The target is riboflavin kinase from the Microgenomates group: MINRWFREKVVKGDGSGKKIGFPTLNLDKQKLEGKIKEGIYACLVRYKKKVYPGVLFYGPRLVKRESHNVLEIYVIDFDKNIYGRKIEYKVKNFIRKVKNFKGTKELREEIAKDVAKTLKLLTNTKV

The starting binder is a nanobody, numbered sequentially along its chain: DVQLVESGGGLVQPGGSLRLSCAASESISDLSLLAWYRQGPGEQRELVAVIARRGIKVYADSVKGRFTISRDNAKNMVYLLMSNLRPEDTAVYYCNRAFQEPWGQGTQVTVSS

Predicted starting complex, target first:
């Protein structure tokens, strides 16, 4: 597993995460490609010397029938518009495989579970 | 470094309640994740509850519906309100932030009839 901070610029996405209550940062995947398998991960995000928990999506957007992987992070407790700014992120725990969902309700419910798992994993370290 | 000091433990009967407090040496308003952990006799330390800066709360399954975590940023305090206590809740309880060491001394909670 990789154990380093990656630095990336936040780019414009299609805004679909915001519409379901989980706005995401869209990031260039190139530095991460080939280093982790597709999935949902707990991660850390660093911005202006503050560290936040995050839910990282790396994989194809199956709902959109896309075959190429994208990299998105939902940053927990983060409400700043930082389009065009740089962040750092560190991949932590694997949570689950990428899933296809029938509708937005099921997607929201699964993302909420991902957030809960992320918080448990990131706070339950080095006991 | 932020130091966190636990207090409020004690001896309580099954079904009773206690409120644990965690006092921080510096402002906690910028800290994202604050948590309570516990360690029972001969056990590993386990997560009890976590609260994020913007109020998301996550609980261990064993305490859901009985324990409530809260934070008061103005007072630099984190709380754990424990209700309907059981003998299995007997442990030393610790407050800490994510990714932070060392641990404090904790506060002992003993649930005994």
């Amino acid at each position: 597993m990789i154990n380093r901070w990656f630095r990336e610029k936040v780019v414009k996405g299609d805004g679909s995460g915001k519409k379901i209550g989980f706005p995401t940062l869209n990031l260039d995947k190139q530095k991460l490609e080939g280093k982790i398998k597709e999935g949902i991960y707990a991660c850390l995000v660093r911005y202006k010397k503050k560290v936040y928990p995050g839910v990282l999506f790396y994989g194809p957007r199956l709902v959109k029938r896309e075959s190429h992987n994208v990299l998105e992070i939902y940053v927990i407790d983060f409400d700043k518009n930082i389009y065009g700014r740089k962040i750092e992120y560190k991949v932590k725990n694997f949570i689950r495989k990428v899933k296809n969902f029938k509708g937005t309700k099921e997607l929201r419910e699964e993302i909420a579970k991902d957030v809960a798992k992320t918080l448990k994993l990131l706070t339950n370290t080095k006991v | 470094d932020v130091q966190l000091v636990e207090s409020g433990g004690g001896l309580v009967q099954p079904g009773g309640s206690l409120r644990l407090s965690c006092a921080a040496s510096e402002s906690i308003s910028d800290l994202s994740l604050l948590a309570w952990y516990r360690q029972g006799p001969g056990e590993q330390r386990e997560l009890v509850a976590v609260i994020a800066r913007r109020g998301i709360k996550v609980y261990a399954d064993s305490v859901k519906g009985r324990f409530t975590i809260s934070r008061d940023n103005a007072k630099n305090m984190v709380y754990l309100l424990m209700s309907n206590l059981r003998p299995e809740d007997t442990a030393v309880y610790y407050c800490n932030r994510a990714f932070q060491e060392p641990w404090g001394q904790g506060t002992q909670v003993t649930v005994s009839s």

All structures and binding changes here are computed predictions, not laboratory measurements.

In the first trial, we change the binder's Ser32 to His and Ile56 to Val. This variant is expected to bind on par with the starting design, which remains our baseline. The binder shifts, and His32 in CDR1 rests against the target's Asp77, which serine only grazed. In CDR2, however, the shorter Val56 loses isoleucine's contact with the target's Leu119, so gain and loss may cancel.

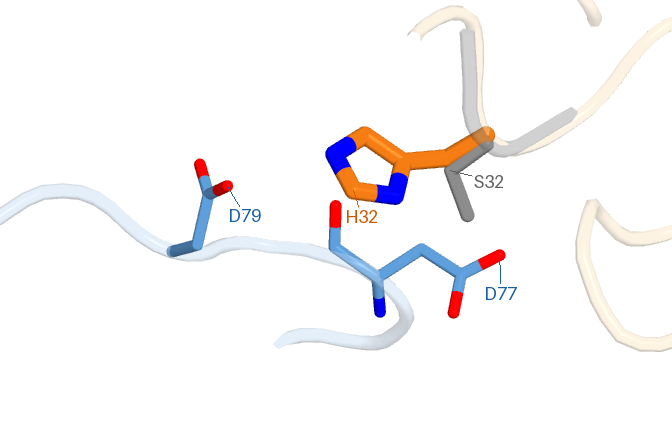
Ser32 to His near the target's Asp77 and Asp79, with the old binder laid onto the new pose, the old side chain gray, the new one orange and target residues blue. Each close-up shows one of several predicted models, with close polar atoms joined by dashes; the text follows the consensus of the predictions, so the two can differ.

Next come Asp30 to Trp, Val50 to His and Tyr59 to Asp. Together they are predicted to be detrimental to binding. The binder's Val50 had sat against the target's Leu119 and Thr123, where a polar ring may fit poorly. But the variant cannot be placed reliably on the target, so we have no new contacts to explain the result.

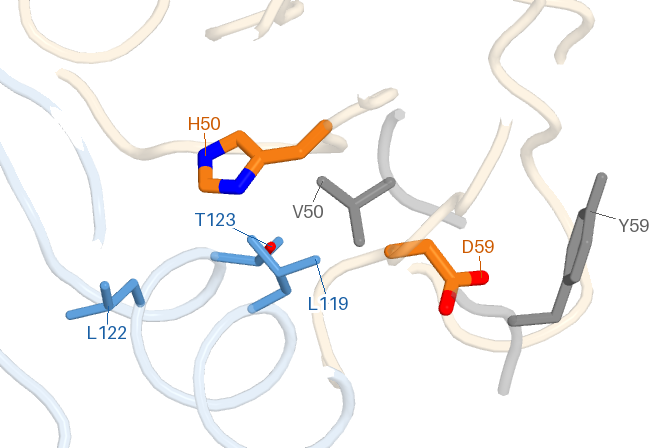
Val50 to His and Tyr59 to Asp, with the target's Leu119, Leu122 and Thr123.

Now take Val58 to Ile, in CDR2. In the model, it renders the binder no more or less sticky. Valine lies along a target helix, touching Ala116, Leu119 and Lys120. With isoleucine the pose moves, and the partners become Ala112 and Ala116, apparently an even trade along the same helix.

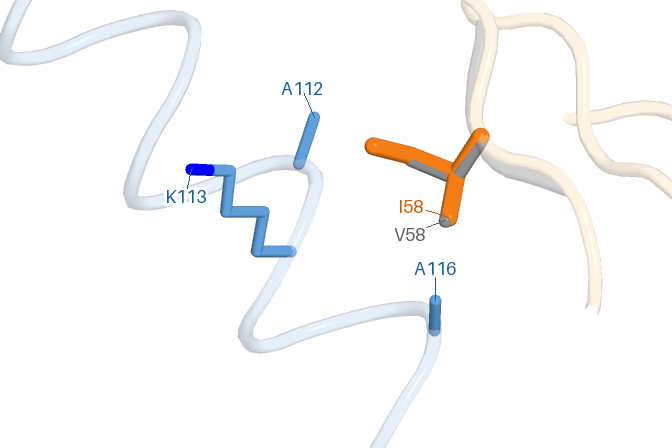
Val58 to Ile by the target's Ala112, Lys113 and Ala116, with the old binder laid onto the new pose.

Changing Ser32 to Gly and Ala52 to Thr yields a binder expected to grip more firmly than the baseline. Neither new residue touches much: Gly32 brushes the target's Asp77, while Thr52 extends alanine's faint contact with Asp77 to Ile76, Val115 and Leu119. The benefit probably comes from the binder settling into a new pose. Its Arg54 now hydrogen bonds to the backbone of the target's Gly21, its Ile56 meets Val115, and its Asp61 forms a salt bridge with Lys120. We cannot divide the credit, and both replacements carry forward.

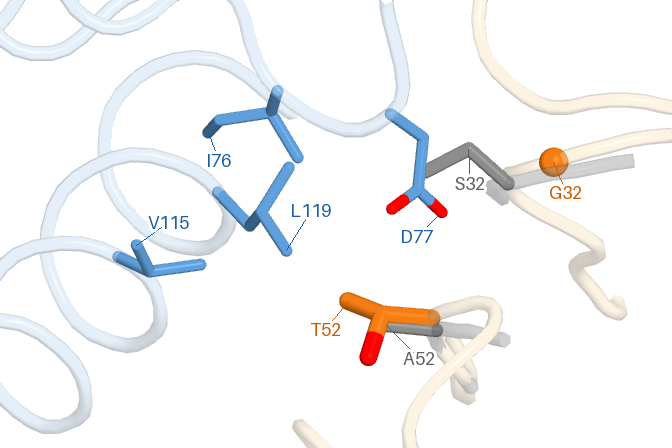
Ala52 to Thr and Ser32 to Gly by the target's Ile76, Asp77, Val115 and Leu119, with the old binder laid onto the new pose.

Against this new baseline, Arg54 to Lys is predicted to leave binding unchanged. Lysine no longer nestles against the target's Gly21, but it keeps the hydrogen bond to that backbone. Either long, positive side chain seems to serve at this CDR2 position.

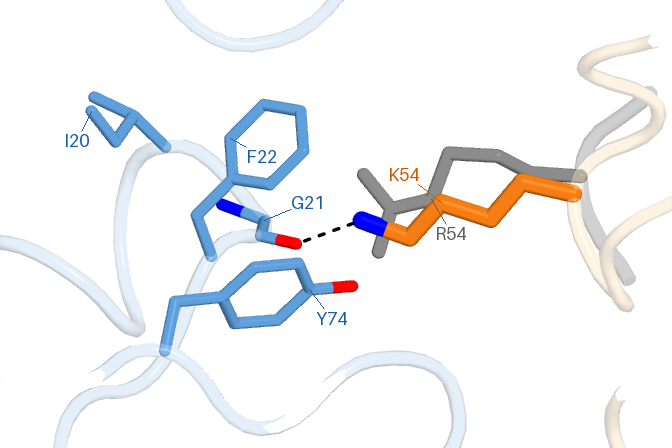
Arg54 to Lys, with the target's Ile20, Gly21, Phe22 and Tyr74.

The next trial combines Leu33 to Ala, Arg54 to Lys and Ile56 to Leu. The variant is expected to bind about as well as the baseline. Ala33 keeps a backbone hydrogen bond to the target's Asp77 but gives up leucine's packing against Pro53, Ile76, Asp77 and Leu119. As the pose changes, Lys54 disengages and Leu56 slides toward the target's Leu119. New contacts may compensate, including a salt bridge from the binder's Glu46 to the target's Lys126.

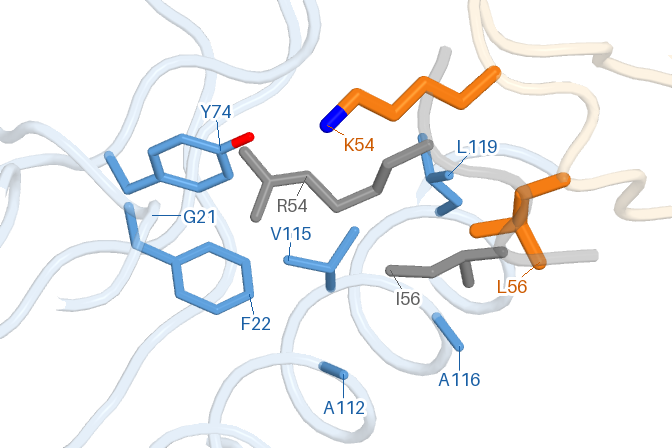
Ile56 to Leu and Arg54 to Lys, with target residues including Gly21, Ala116 and Leu119.

Applied to this binder, Val58 to Met is predicted to weaken binding. Methionine touches the same target residues as valine, Ala116, Leu119 and Lys120, but the binder moves. It loses its links from Arg54 to the target's Gly21, from Ile56 to Val115 and from Asp61 to Lys120. The longer side chain seems to fit locally at a cost elsewhere.

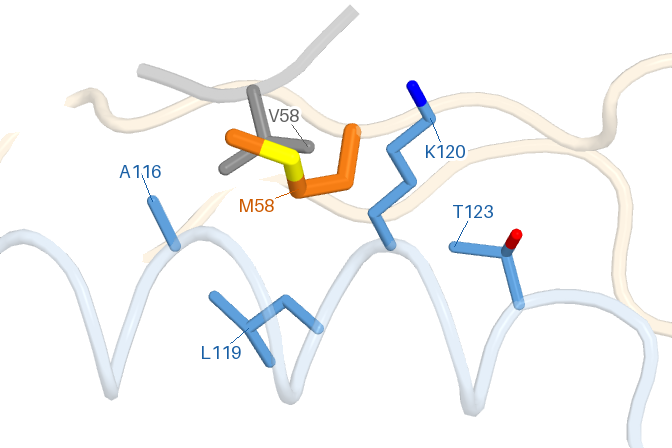
Val58 to Met, with the target's Ala116, Leu119, Lys120 and Thr123.

We turn to CDR3, with Ala98 to Phe. As modelled, this renders the binder far stickier. Alanine made no lasting contact, whereas the ring reaches the target's strand residues Leu44, Val51, Tyr52 and Pro53, along with Leu122 on the helix. Covering this largely hydrophobic patch plausibly outweighs some packing lost by the binder's Leu33 and Phe99. Here a single replacement earns the credit, and Phe98 joins the baseline.

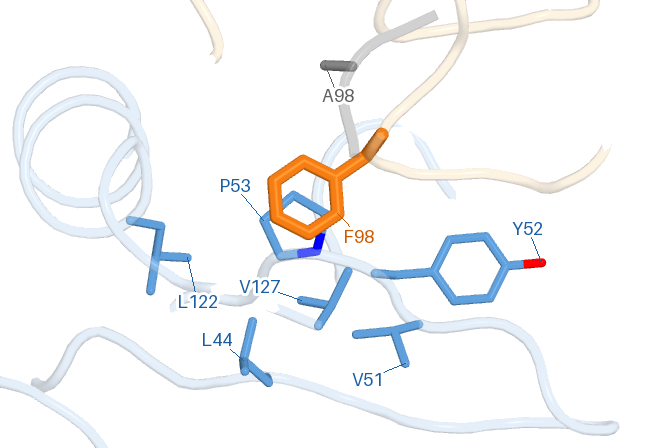
Ala98 to Phe, with the target's Leu44, Val51, Tyr52, Pro53, Leu122 and Val127.

Combining Leu33 to Pro, Arg54 to Lys and Phe98 to Pro yields a binder predicted to grip about as firmly, so the baseline stands. Pro33 loses the backbone hydrogen bond to the target's Asp77 but lies against Ile76, Asp77 and Leu119, and Lys54 still bonds to the target's Gly21. Pro98 gives up nearly all the ring's contacts, yet the neighbouring Phe99 moves onto the target's Leu44, Val51 and Pro53. This suggests that covering the patch matters more than which residue covers it.

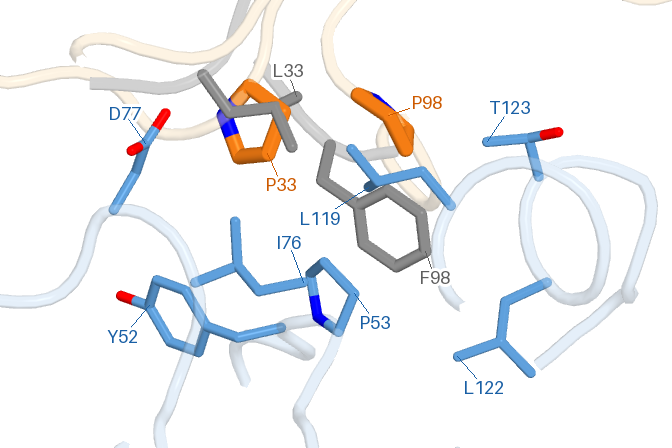
Leu33 to Pro and Phe98 to Pro, with target residues including Pro53, Ile76, Asp77 and Leu119.

Now consider Thr52 to His, Phe99 to Ile and Gln100 to Phe. Against the baseline, they are predicted to leave a poorer binder. Each finds partners on the target: His52 meets Phe22, Ala112 and Val115, Ile99 moves from Val127 to Leu122 and Thr123, and Phe100 covers the hydrophobic patch. But the pose shifts, and the binder loses hydrogen bonds from position 100 to the target's Val51 and from Leu33 to Asp77. The added packing may not repay those losses.

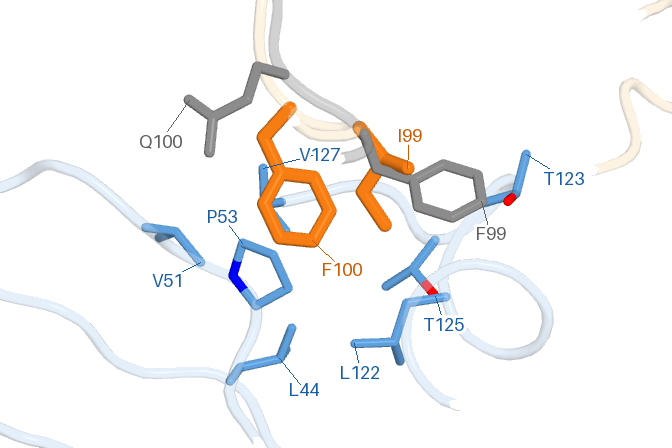
Gln100 to Phe and Phe99 to Ile by target residues including Leu44, Val51 and Leu122, with the old binder laid onto the new pose.

The variant with Ile28 to Leu, Leu33 to Pro and Phe99 to Leu is predicted to bind more strongly than the baseline. Position 28 stays out of contact. Pro33 sits against the target's Pro53, Ile76 and Asp77, though without leucine's backbone hydrogen bond. Leu99 leaves the target's Val127 for Pro53, while the binder's Phe98 trades Leu44, Val51 and Tyr52 for Leu119 and Thr123 on the target helix. The loops may share the surface better this way, but no single cause is isolated. All three replacements carry forward.

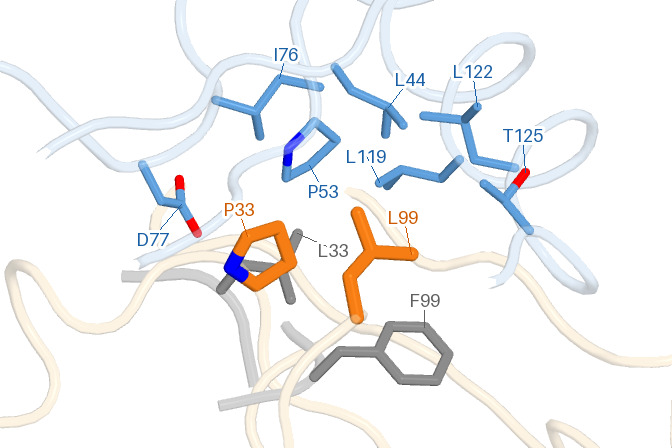
Leu33 to Pro and Phe99 to Leu, with target residues including Pro53, Ile76 and Asp77.

Applied together, Gly32 to Met, Arg53 to His and Arg97 to Gln are predicted to be detrimental. Met32 gains a closer contact with the target's Tyr52. His53 keeps the backbone hydrogen bond to the target's Asp77, but this shorter, mostly neutral residue loses arginine's salt bridge with Asp79. Gln97 lets go of the target's Lys50, and the binder's Pro33 comes off Ile76. The missing salt bridge is one plausible cause among these.

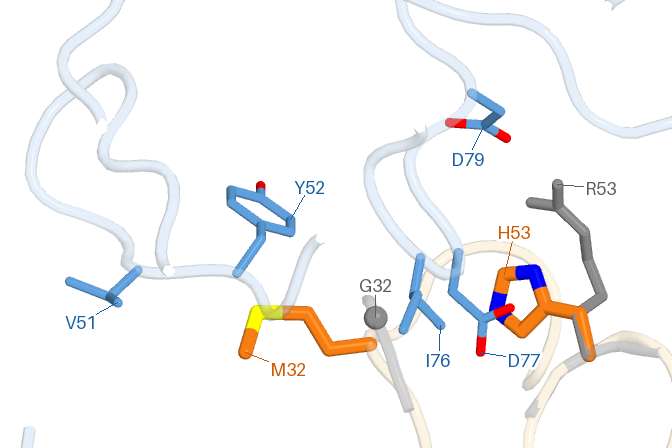
Arg53 to His and Gly32 to Met, with the target's Val51, Tyr52, Ile76, Asp77 and Asp79.

Next we have Ser29 to Thr, Gly32 to Arg and Ile51 to Thr. In the prediction, they leave the binder about as sticky as before. Neither threonine makes much contact. Arg32 leans on the target's Tyr52 but brings its positive charge near Lys50, while the binder's Asp30 gains a salt bridge with that lysine and a hydrogen bond to the tyrosine. Attraction and repulsion may roughly balance.

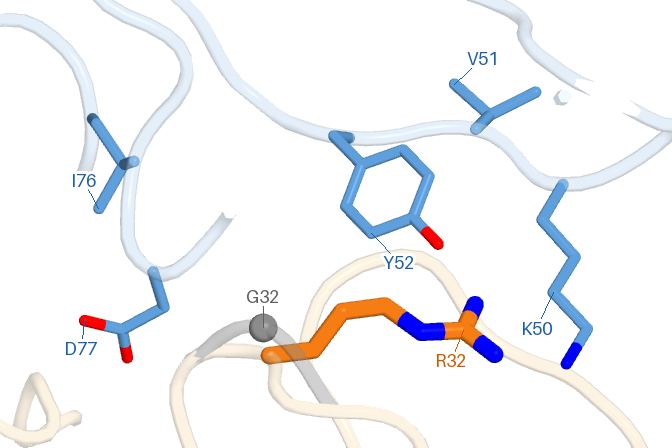
Gly32 to Arg, with the target's Lys50, Val51, Tyr52, Ile76 and Asp77.

Changing Thr52 to His and Arg97 to Tyr yields a binder expected to grip far less firmly. Where threonine simply rested on the target's Ile76, His52 adds hydrogen bonds to Tyr74 and Asp77, and Tyr97 still touches the target's Lys50. The binder does lose contacts from Arg54 to the target's Phe22 and from Val58 to Leu119. Histidine may crowd CDR2, but the contacts do not explain so large a drop.

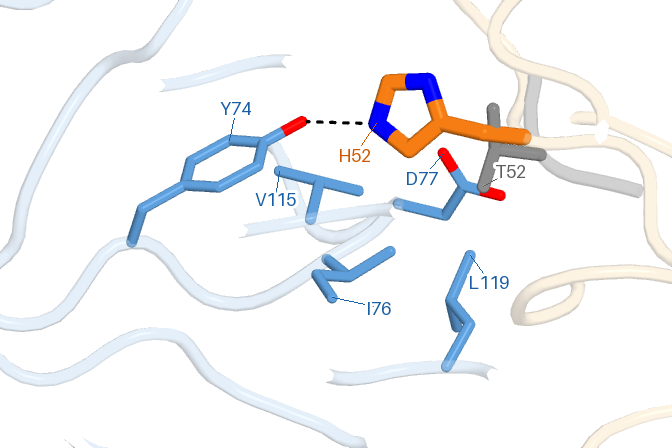
Thr52 to His, with the target's Tyr74, Ile76, Asp77, Val115 and Leu119.

Against the baseline, Ser29 to Thr, Gly32 to Asn and Val58 to Phe are predicted to give a poorer binder. Thr29 stays clear of the target, and Asn32 adds a hydrogen bond to the backbone of the target's Val51. Phe58 keeps the target's Lys120 but exchanges Ala116 and Leu119 for Thr123. As with methionine, a large side chain may suit this spot badly, though this trial does not isolate it.

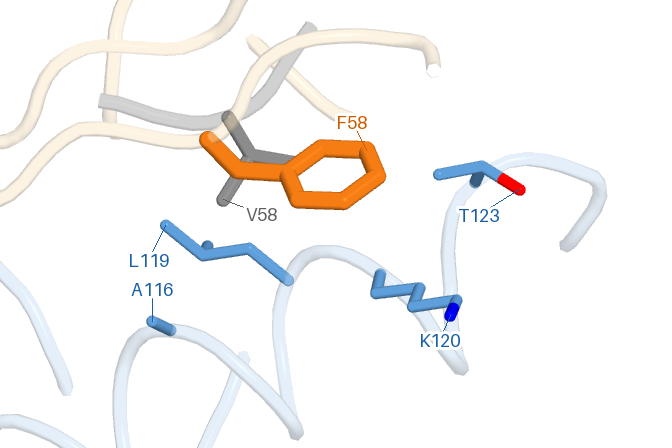
Val58 to Phe, with the target's Ala116, Leu119, Lys120 and Thr123.

Now take Ser29 to Leu, Gln100 to Asn and Glu101 to Gly. This variant is predicted to show stronger binding than the baseline. Leu29 and Gly101 make little or no contact. The shorter Asn100 keeps glutamine's hydrogen bond to the backbone of the target's Val51 and also presses against that residue. The binder's Leu99 gains the target's Leu44 and Val51, and its Tyr59 adds a backbone hydrogen bond to Lys120. Perhaps a smaller amide and a flexible glycine let CDR3 settle closer. We keep all three replacements.

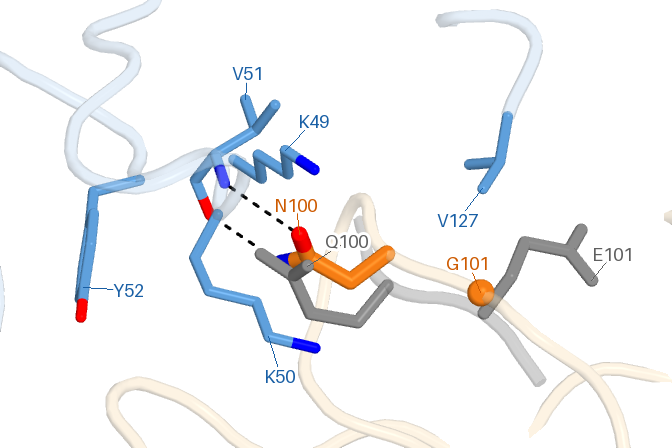
Gln100 to Asn and Glu101 to Gly, with the target's Lys49, Lys50, Val51, Tyr52 and Val127.

That gives the best design overall, predicted to bind far better than the start. It carries Leu28, Leu29, Gly32, Pro33, Thr52, Phe98, Leu99, Asn100 and Gly101.

Its sequence is: DVQLVESGGGLVQPGGSLRLSCAASESLLDLGPLAWYRQGPGEQRELVAVITRRGIKVYADSVKGRFTISRDNAKNMVYLLMSNLRPEDTAVYYCNRFLNGPWGQGTQVTVSS

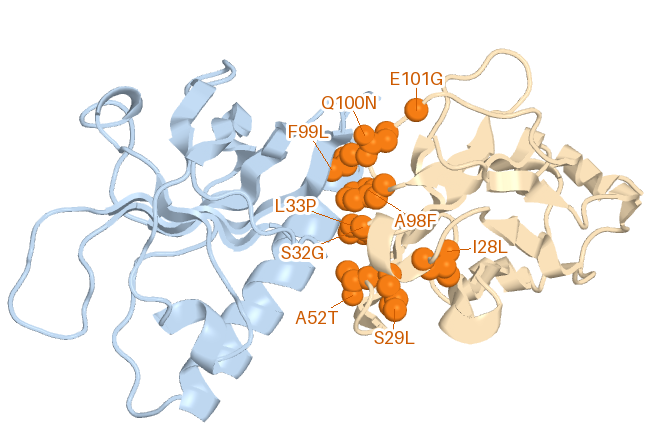
The whole final complex, with the target pale blue, the binder pale orange and side chains that differ from the start as orange spheres.

So what does this target want? The predictions chiefly favor hydrophobic cover over its Leu44, Val51, Pro53, Leu119 and Leu122, supplied by the binder's Phe98 and Leu99, with Pro33 alongside. They also favor branched aliphatic side chains at binder positions 56 and 58, against the target helix.

Around that core, the favored design has polar anchors: Arg53 for the target's Asp77 and Asp79, arginine at 54 for the Gly21 backbone (lysine also serves), Asp61 for Lys120, and a small amide at 100 for the Val51 backbone.

The predictions argue against methionine at binder position 58. Less certainly, because other replacements came along, they disfavor phenylalanine there, histidine in place of the small Thr52, and giving up Arg53. Above all, they favor new contacts that leave these anchors in place.